Fitting a minibinder to a Pedobacter response regulator

The surface this binder covers is mostly loop, bordered by parts of two helices and a short stretch of strand. It offers a mixture of aromatic rings, acidic side chains and exposed backbone, and it belongs to a response regulator from Pedobacter.

The target sequence, which may be one domain of the protein: MPKHISSTPKIFILDDDHDILNSLTELFKSENFRVSSATDACNLYERLDEFGPDLLLLDVVLKVDNGNRICEELKADSRYSHIPIILMSAIYNFHRQTSSSPVFADDYIDKPFSNDEILEKVLTLLRQD

The starting design, a minibinder of 64 residues: MSLISRLFLRFYRLHRSKFKGFSREDLEWMLEQLERKASSKKEFRAANYQVYQEAKKRKAARAQ

This is the structural model for those sequences.
């Protein structure tokens, strides 16, 4: 699918639900992505430095972390601010965001979502133009 | 419309709640900063958060 991208795209997925991680990993590998994933944010910056993702899929509700806060931290850090981030969230959690907490995700997707929905959003953000 | 203008408009639409209380002047200032700092999607993403934070500080200083 991403044959117009100059190199193999790399996607990092952070979600504490193993079924979601497995399903997304299978999807993106079948689309010729390199995939790395984690269930928590332990050593996140180290993992990002080692893997060098072109895009991050980030669950908002994590066991001991908050995906909105992680997104804000990455966008505030000049080393990572260029990486497009898609926040994955249940609609209920999306309504709890406040205007005083600047979350600068590049896109959002509500759970549950189809393979086509998430793939389209990822490819849109990765297009160079 | 320029690439940066299109990216900013999309970002504004996606995050309208984060711009509550911003004037037209505030938004125009932000776009001007982004057009000076960025010419690509990657550069836009890298600059956008900082420019927003600066716009918030500038707005707060005017409200005194």
């Amino acid at each position: 699918m991403p044959k117009h991208i100059s190199s193999t795209p790399k996607i990092f997925i952070l979600d504490d639900d193993h079924d979601i991680l497995n399903s997304l990993t299978e999807l993106f590998k079948s689309e010729n992505f390199r995939v790395s994933s984690a269930t928590d944010a332990c050593n996140l910056y180290e993992r990002l430095d080692e893997f060098g993702p072109d895009l991050l899929l980030l669950d908002v509700v994590l066991k001991v972390d908050n995906g909105n806060r992680i997104c804000e931290e990455l966008k505030a850090d000049s080393r990572y601010s260029h990486i497009p981030i898609i926040l994955m969230s249940a609609i209920y959690n999306f309504h709890r965001q406040t205007s005083s907490s600047p979350v600068f995700a590049d896109d959002y997707i509500d759970k549950p979502f189809s393979n086509d929905e998430i793939l389209e959003k990822v490819l849109t953000l990765l297009r160079q133009d | 419309m320029s690439l940066i203008s299109r990216l900013f408009l999309r970002f504004y639409r996606l995050h309208r709640s984060k711009f509550k209380g911003f004037s037209r002047e505030d938004l125009e200032w932000m776009l001007e900063q982004l057009e000076r700092k960025a010419s690509s999607k990657k550069e836009f993403r890298a600059a956008n958060y900082q420019v927003y934070q600066e716009a918030k500080k500038r707005k707060a200083a005017r409200a005194q």

The binder's first helix and the loop after it lie along the target from Thr98 to Tyr108. Its third helix meets target Glu72, His82 and Phe104 and reaches toward the target's C terminus. Every residue numbered above 64 here belongs to the target.

All structures and effects on binding are computed predictions, not measurements. Each mutant is made from the best design so far, the incumbent, and compared with it.

The first mutant changes binder tyrosine 52 to glutamate, and it is predicted to bind far worse. Tyr52, in the third helix, rests against target Phe104, and with glutamate there the binder has no reliable placement. A charged carboxylate is probably a poor substitute for a ring beside that nonpolar side chain.

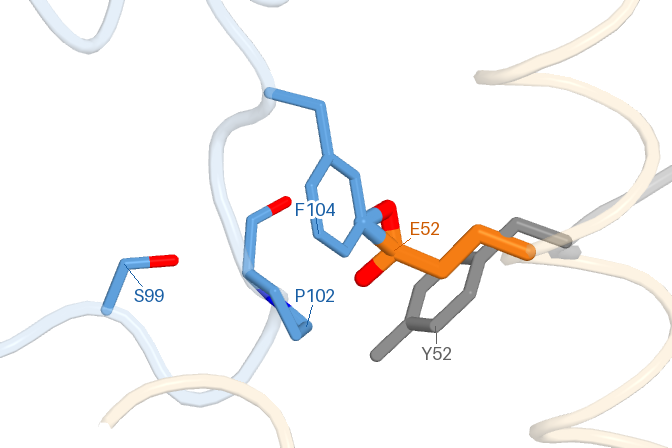
Tyrosine 52 to glutamate near target Pro102 and Phe104, with the old side chain gray, the new one orange and target residues blue. The close-ups each come from a single predicted structure, whose polar contacts are dashed; the text goes by what most predictions agree on, which may be fewer bonds.

Changing lysine 42 to leucine together with tyrosine 49 to phenylalanine puts the design behind in the prediction. Binder Lys42 lies against target His82, while Tyr49 hydrogen bonds to Glu72 and touches Lys75, Ala76 and Phe104. Phenylalanine lacks the hydroxyl for that bond, but the modelled complex is uncertain and either change could be responsible.

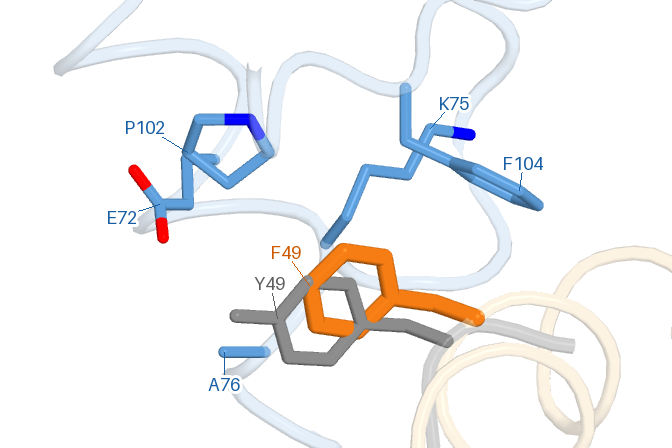
Tyrosine 49 to phenylalanine, with target Glu72, Lys75, Ala76 and Phe104.

Asparagine 48 to histidine is predicted to bind worse. Asn48 is another third-helix residue in contact with target Phe104. The larger ring may fit poorly in its place, though the mutant's position is too uncertain to show this.

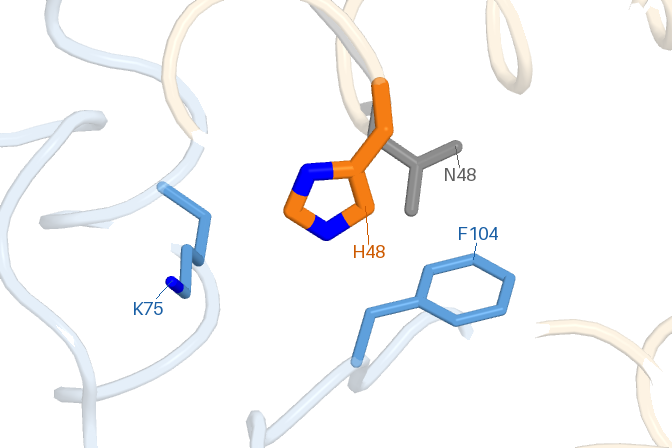
Asparagine 48 to histidine beside target Lys75 and Phe104.

With arginine 45 to methionine and alanine 46 to leucine, the prediction falls far behind. Both original residues touch target His82. Arg45 also contacts Pro84, forms a salt bridge with Asp106 and hydrogen bonds to the backbone of Leu125. Methionine cannot replace those polar links, and leucine needs more room than alanine. No dependable structure emerges, and the two effects cannot be separated.

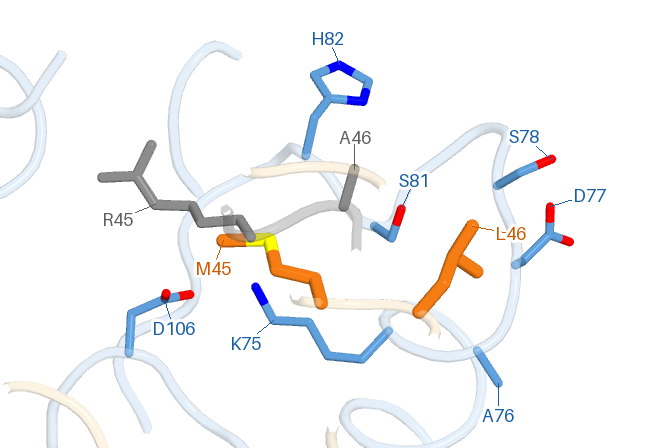
Arginine 45 to methionine and alanine 46 to leucine near target Lys75, His82 and Asp106.

Lysine 41 to asparagine leaves predicted binding about level. In the third helix, Lys41 hydrogen bonds to the backbone of target Thr124 and Arg127, whereas asparagine only grazes Asp129. Binder Arg45 also ends up near the similarly charged target Lys75. The lysine's bonds appear dispensable, but with no gain the starting design remains the incumbent.

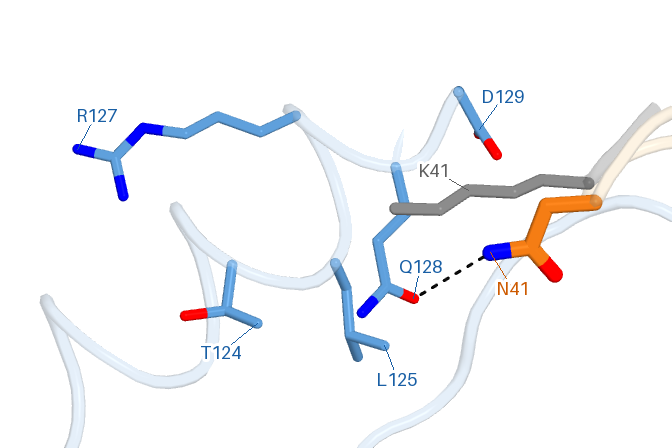
Lysine 41 to asparagine, with target Thr124, Arg127 and Asp129.

Phenylalanine 11 to arginine, in the first helix, makes little difference to the prediction. Both side chains lean on target Phe104. Arginine's long carbon chain and flat tip can plausibly stand in for a ring, although the change is not kept.

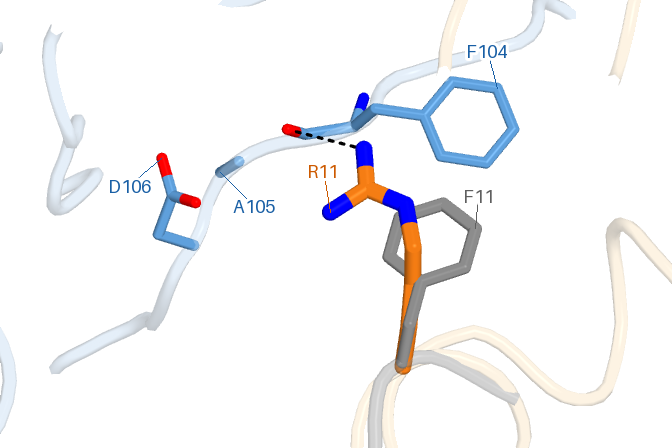
Phenylalanine 11 to arginine beside target Phe104, Ala105 and Asp106.

The next mutant combines tyrosine 49 to lysine with tyrosine 52 to phenylalanine and is predicted to bind far worse. Both tyrosines touch target Phe104, and Tyr49 also bonds to Glu72. Losing the ring at 49 is chemically more drastic than losing the hydroxyl at 52, but neither change is tested alone, and the binder cannot be placed with confidence.

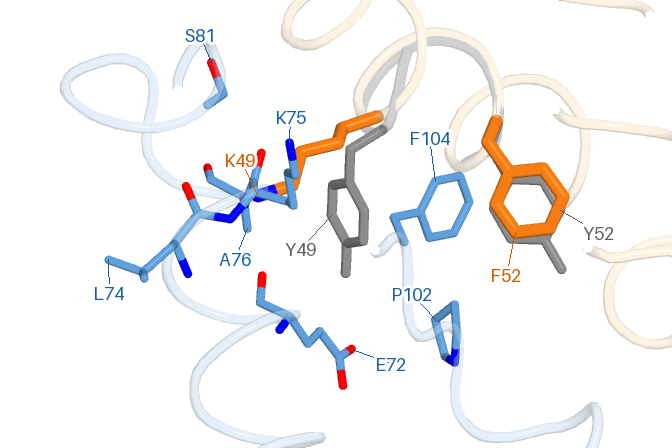
Tyrosine 49 to lysine and tyrosine 52 to phenylalanine, overlaid on the earlier design's pose, with target Glu72, Lys75 and Phe104.

Lysine 18 to leucine comes out ahead in the prediction. From the loop after the binder's first helix, Lys18 hydrogen bonds to the backbone of target Thr98 and Ser101 and touches Pro102. Leucine gives up those contacts and settles against Phe104. Covering that ring may be worth more than polar bonds for which water competes. The Leu18 mutant becomes the incumbent.

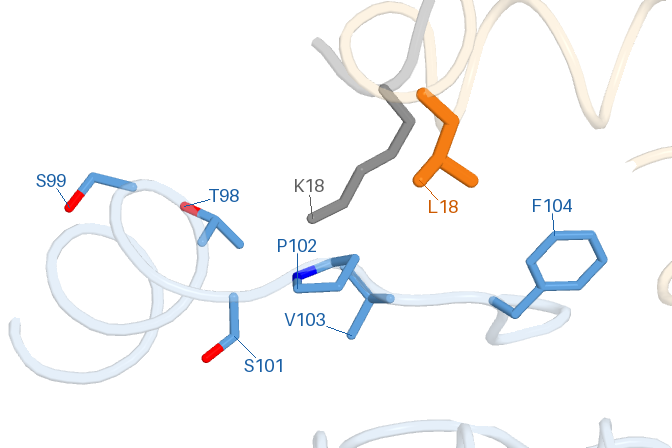
Lysine 18 to leucine among target Thr98, Ser101, Pro102 and Phe104.

Leucine 14 to phenylalanine is predicted to bind far worse. In the incumbent, this first-helix leucine rests on target Tyr108. The ring reaches both Asp107 and Tyr108, but binder His15 loses its packing against Phe104, as does Tyr49 against Glu72. The extra bulk seems to disturb the fit elsewhere.

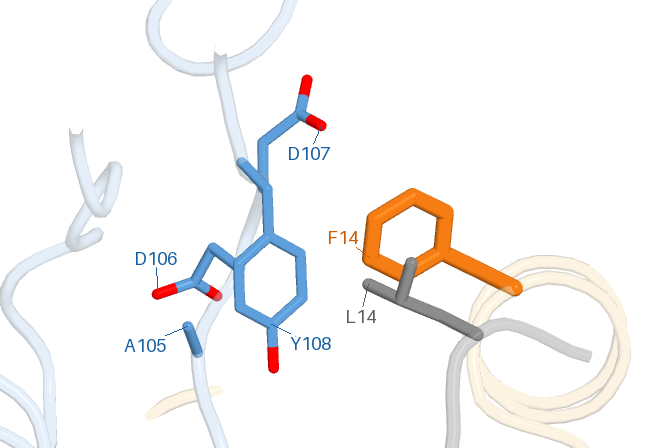
Leucine 14 to phenylalanine beside target Asp107 and Tyr108.

Pairing lysine 42 to threonine with arginine 45 to histidine leaves the design far behind in the prediction. Two long, positive side chains on target His82 become shorter ones, and no clear binding arrangement remains. Histidine is unlikely to reproduce arginine's salt bridge to Asp106, though the threonine may share the blame.

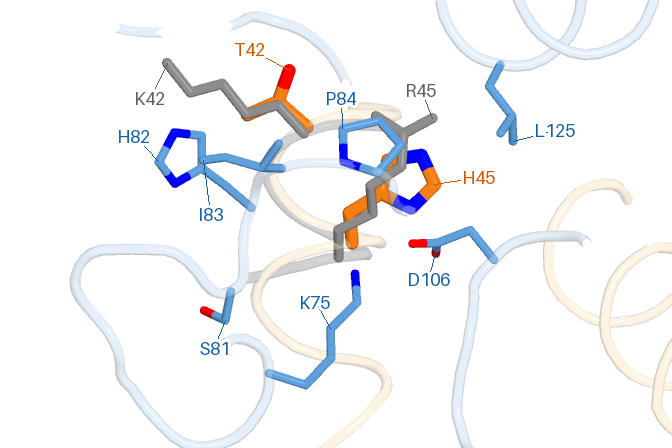
Lysine 42 to threonine and arginine 45 to histidine, with target His82, Pro84 and Asp106.

Histidine 15 to asparagine is predicted to bind better. In the binder's loop, His15 hydrogen bonds to the backbone of target Val103 and Ala105 and touches Phe104 and Tyr108. Asparagine keeps the Ala105 bond and the Tyr108 contact, drops the others and adds a hydrogen bond to Tyr108. Nearby, binder Leu18 gains contact with Val103 while Leu14 leaves Tyr108. The smaller amide may let the two loops fit together more comfortably. Asn15 joins Leu18 in the incumbent.

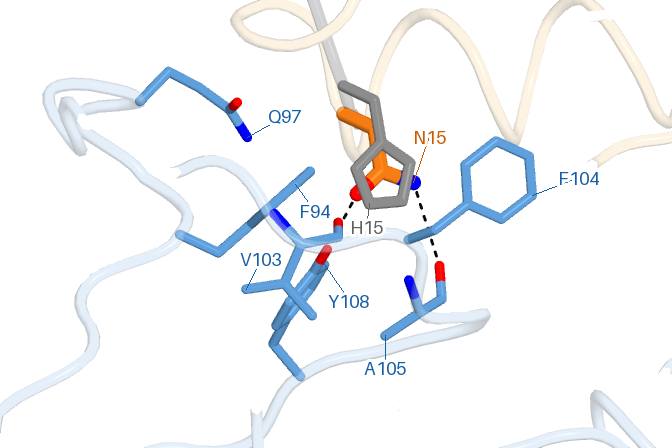
Histidine 15 to asparagine among target Val103, Phe104, Ala105 and Tyr108.

A mutant with lysine 41 to alanine and lysine 42 to arginine comes out ahead in the prediction. Ala41 sits against target Gln128, giving up the lysine's backbone bonds and the salt bridge it makes with Asp129 in the incumbent. Arg42 stays on His82, adds a hydrogen bond to it and forms a backbone hydrogen bond with Asp129.

Elsewhere, binder Leu7 reaches Gln128, and Arg45 trades its links to Asp106 and Leu125 for a bond to the backbone of His82. The gain may come from this wider rearrangement, and both changes are carried forward.

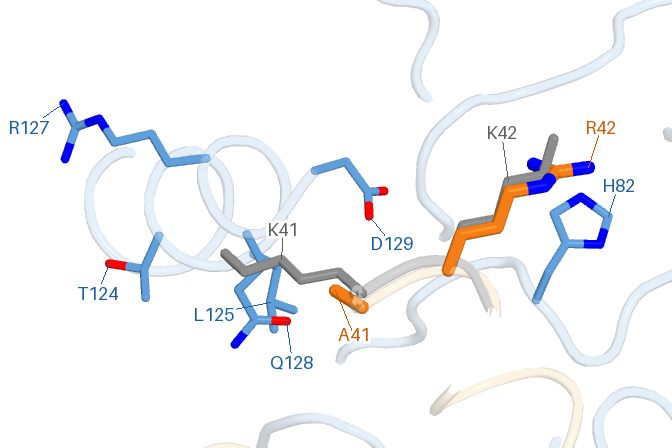
Lysine 41 to alanine and lysine 42 to arginine near target His82, Gln128 and Asp129.

Arginine 42 to serine roughly ties with the incumbent in the prediction. Serine only brushes target His82 and Asp129, while binder Ala41 picks up a backbone hydrogen bond to Asp129. That bond may compensate, or the arginine's contacts may contribute little. Arg42 stays.

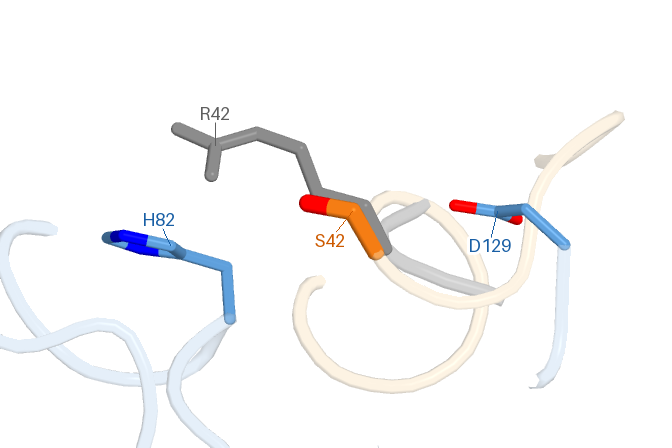
Arginine 42 to serine, with target His82 and Asp129.

Predicted binding is about unchanged by leucine 18 to valine together with arginine 42 to tyrosine. Valine keeps contact with target Pro102 and Phe104 but misses Val103. Tyrosine lies on His82 without the arginine's hydrogen bonds, and binder Ala46 gains a backbone bond to Ser81. The main packing seems to survive, but neither change is adopted.

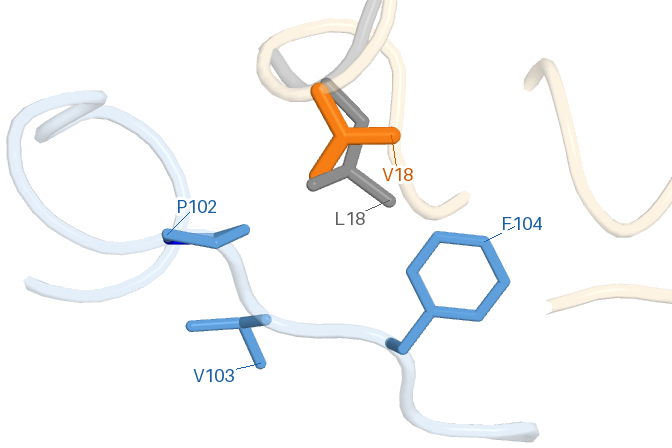
Leucine 18 to valine beside target Pro102, Val103 and Phe104.

Leucine 14 to tyrosine with alanine 46 to glutamate is predicted to bind far worse. Leu14 now rests on target Asp107, whereas tyrosine lies on Tyr108. Glu46 keeps the alanine's contact with His82. Binder Arg10 and Asn15 lose their bonds to the target backbone, Leu7 leaves Gln128, and Arg10 and Arg45 approach the positive target Lys121 and Lys75, respectively. This suggests a broad shift that either change could cause.

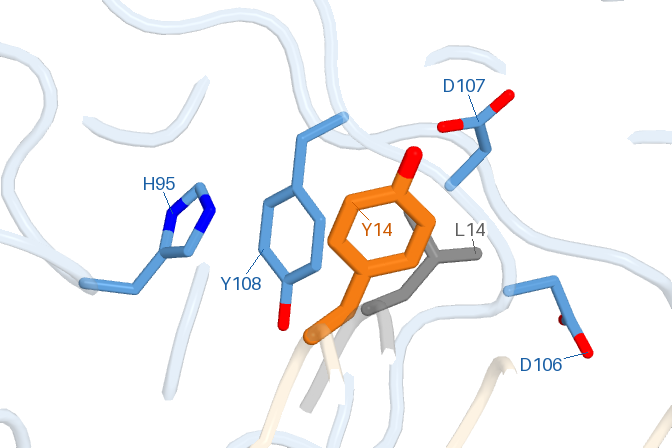
Leucine 14 to tyrosine near target Asp106, Asp107 and Tyr108.

Leucine 14 to aspartate lands far behind in the prediction. Aspartate holds no stable contact where leucine touched target Asp107, plausibly because the two negative charges repel. Binder Arg10 also loses its salt bridge to Asp107 and its bond to the Asp106 backbone, and Leu7 parts from Gln128. With the aromatic mutants, this suggests that position 14 needs both moderate size and nonpolar character.

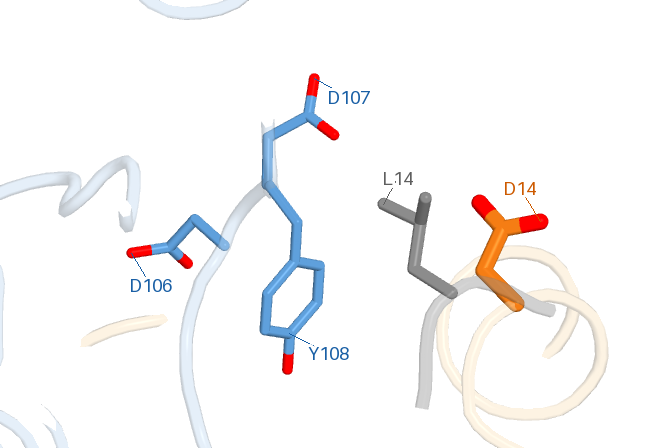
Leucine 14 to aspartate, with target Asp106, Asp107 and Tyr108.

Changing alanine 41 to valine gives worse predicted binding. Valine touches target Asp129 as well as Gln128, while binder Arg45 drops its bond to the His82 backbone and returns to Asp106 and Leu125. The branched side chain may partly undo the earlier rearrangement, and valine is generally less suited to a helix than alanine.

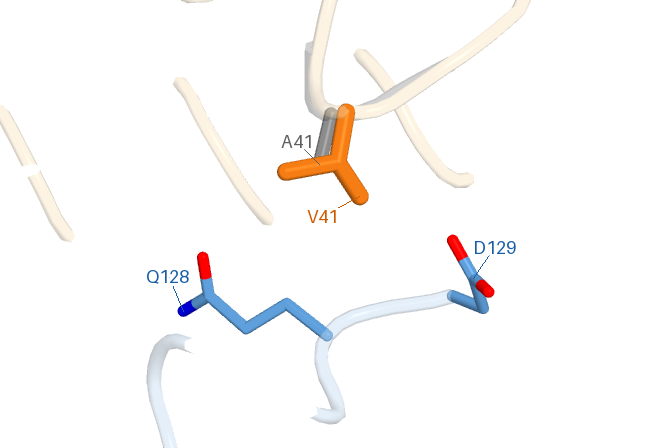
Alanine 41 to valine beside target Gln128 and Asp129.

Phenylalanine 11 to glutamate plus leucine 14 to phenylalanine comes out far behind in the prediction. Glutamate scarcely reaches target Phe104, where the old ring rested, and position 14 moves from Asp107 to Tyr108. Binder Asn15 loses its Ala105 bond, Leu7 leaves Gln128, and Arg45 nears the positive Lys75. Phe14 alone was very costly in an earlier incumbent, so the glutamate's share is unclear.

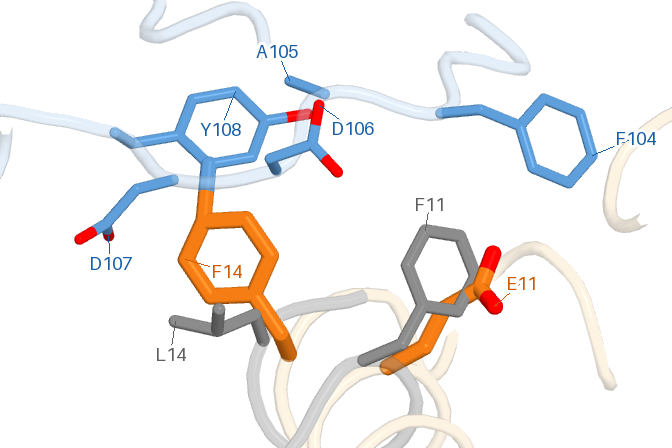
Phenylalanine 11 to glutamate and leucine 14 to phenylalanine near target Phe104, Asp107 and Tyr108.

Phenylalanine 11 to alanine is predicted to bind worse. The contact with target Phe104 disappears, and a new backbone bond from binder Ala46 to Ser81 apparently does not make up for it. Since arginine is tolerated here, reaching Phe104 seems to matter more than being aromatic.

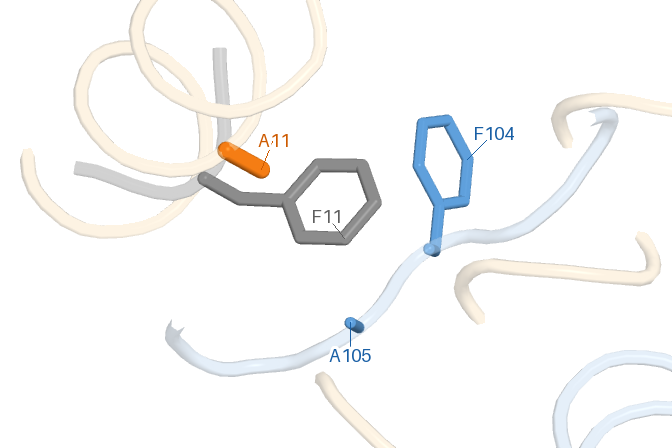
Phenylalanine 11 to alanine, with target Phe104 and Ala105.

The best design overall carries histidine 15 to asparagine, lysine 18 to leucine, lysine 41 to alanine and lysine 42 to arginine. It is predicted to bind far better than the starting design, and its interface is modelled with confidence.

The final sequence: MSLISRLFLRFYRLNRSLFKGFSREDLEWMLEQLERKASSAREFRAANYQVYQEAKKRKAARAQ

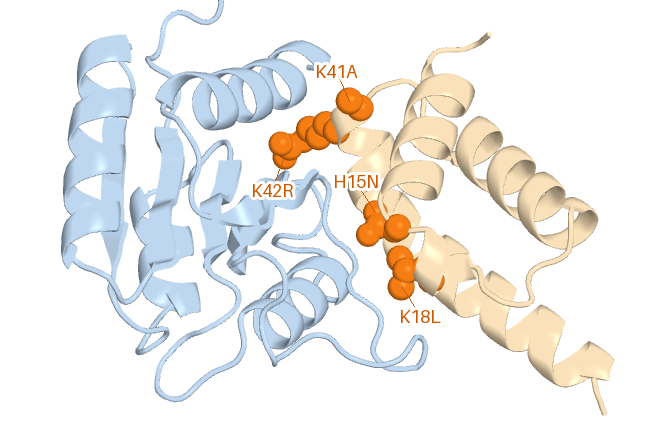
The whole final complex, with the target pale blue, the binder pale orange and the side chains that differ from the start as orange spheres.

Against this target, the predictions favor a binder that surrounds Phe104, here using positions 11, 18, 48, 49 and 52. That means a side chain with reach at 11, such as phenylalanine or arginine, an aliphatic one at 18, asparagine over histidine at 48, and tyrosines at 49 and 52, although the evidence for 49 comes only from paired changes. Along target Ala105 to Tyr108, they favor asparagine at 15 for hydrogen bonding and leucine at 14 for fit. Binder Arg10, never itself changed, supplies the salt bridge to Asp107.

Near target His82 and the C terminus, the favored design has alanine at 41 and keeps Arg45 and Ala46, both changed only in pairs, while position 42 accepts quite different side chains. The predictions argue against an aromatic ring or an acid at 14, glutamate at 52, valine at 41 and a side chain too short to reach the target at 11. They also warn against judging a change by its own contacts alone, since a residue can touch more of the target while its neighbors lose their hold.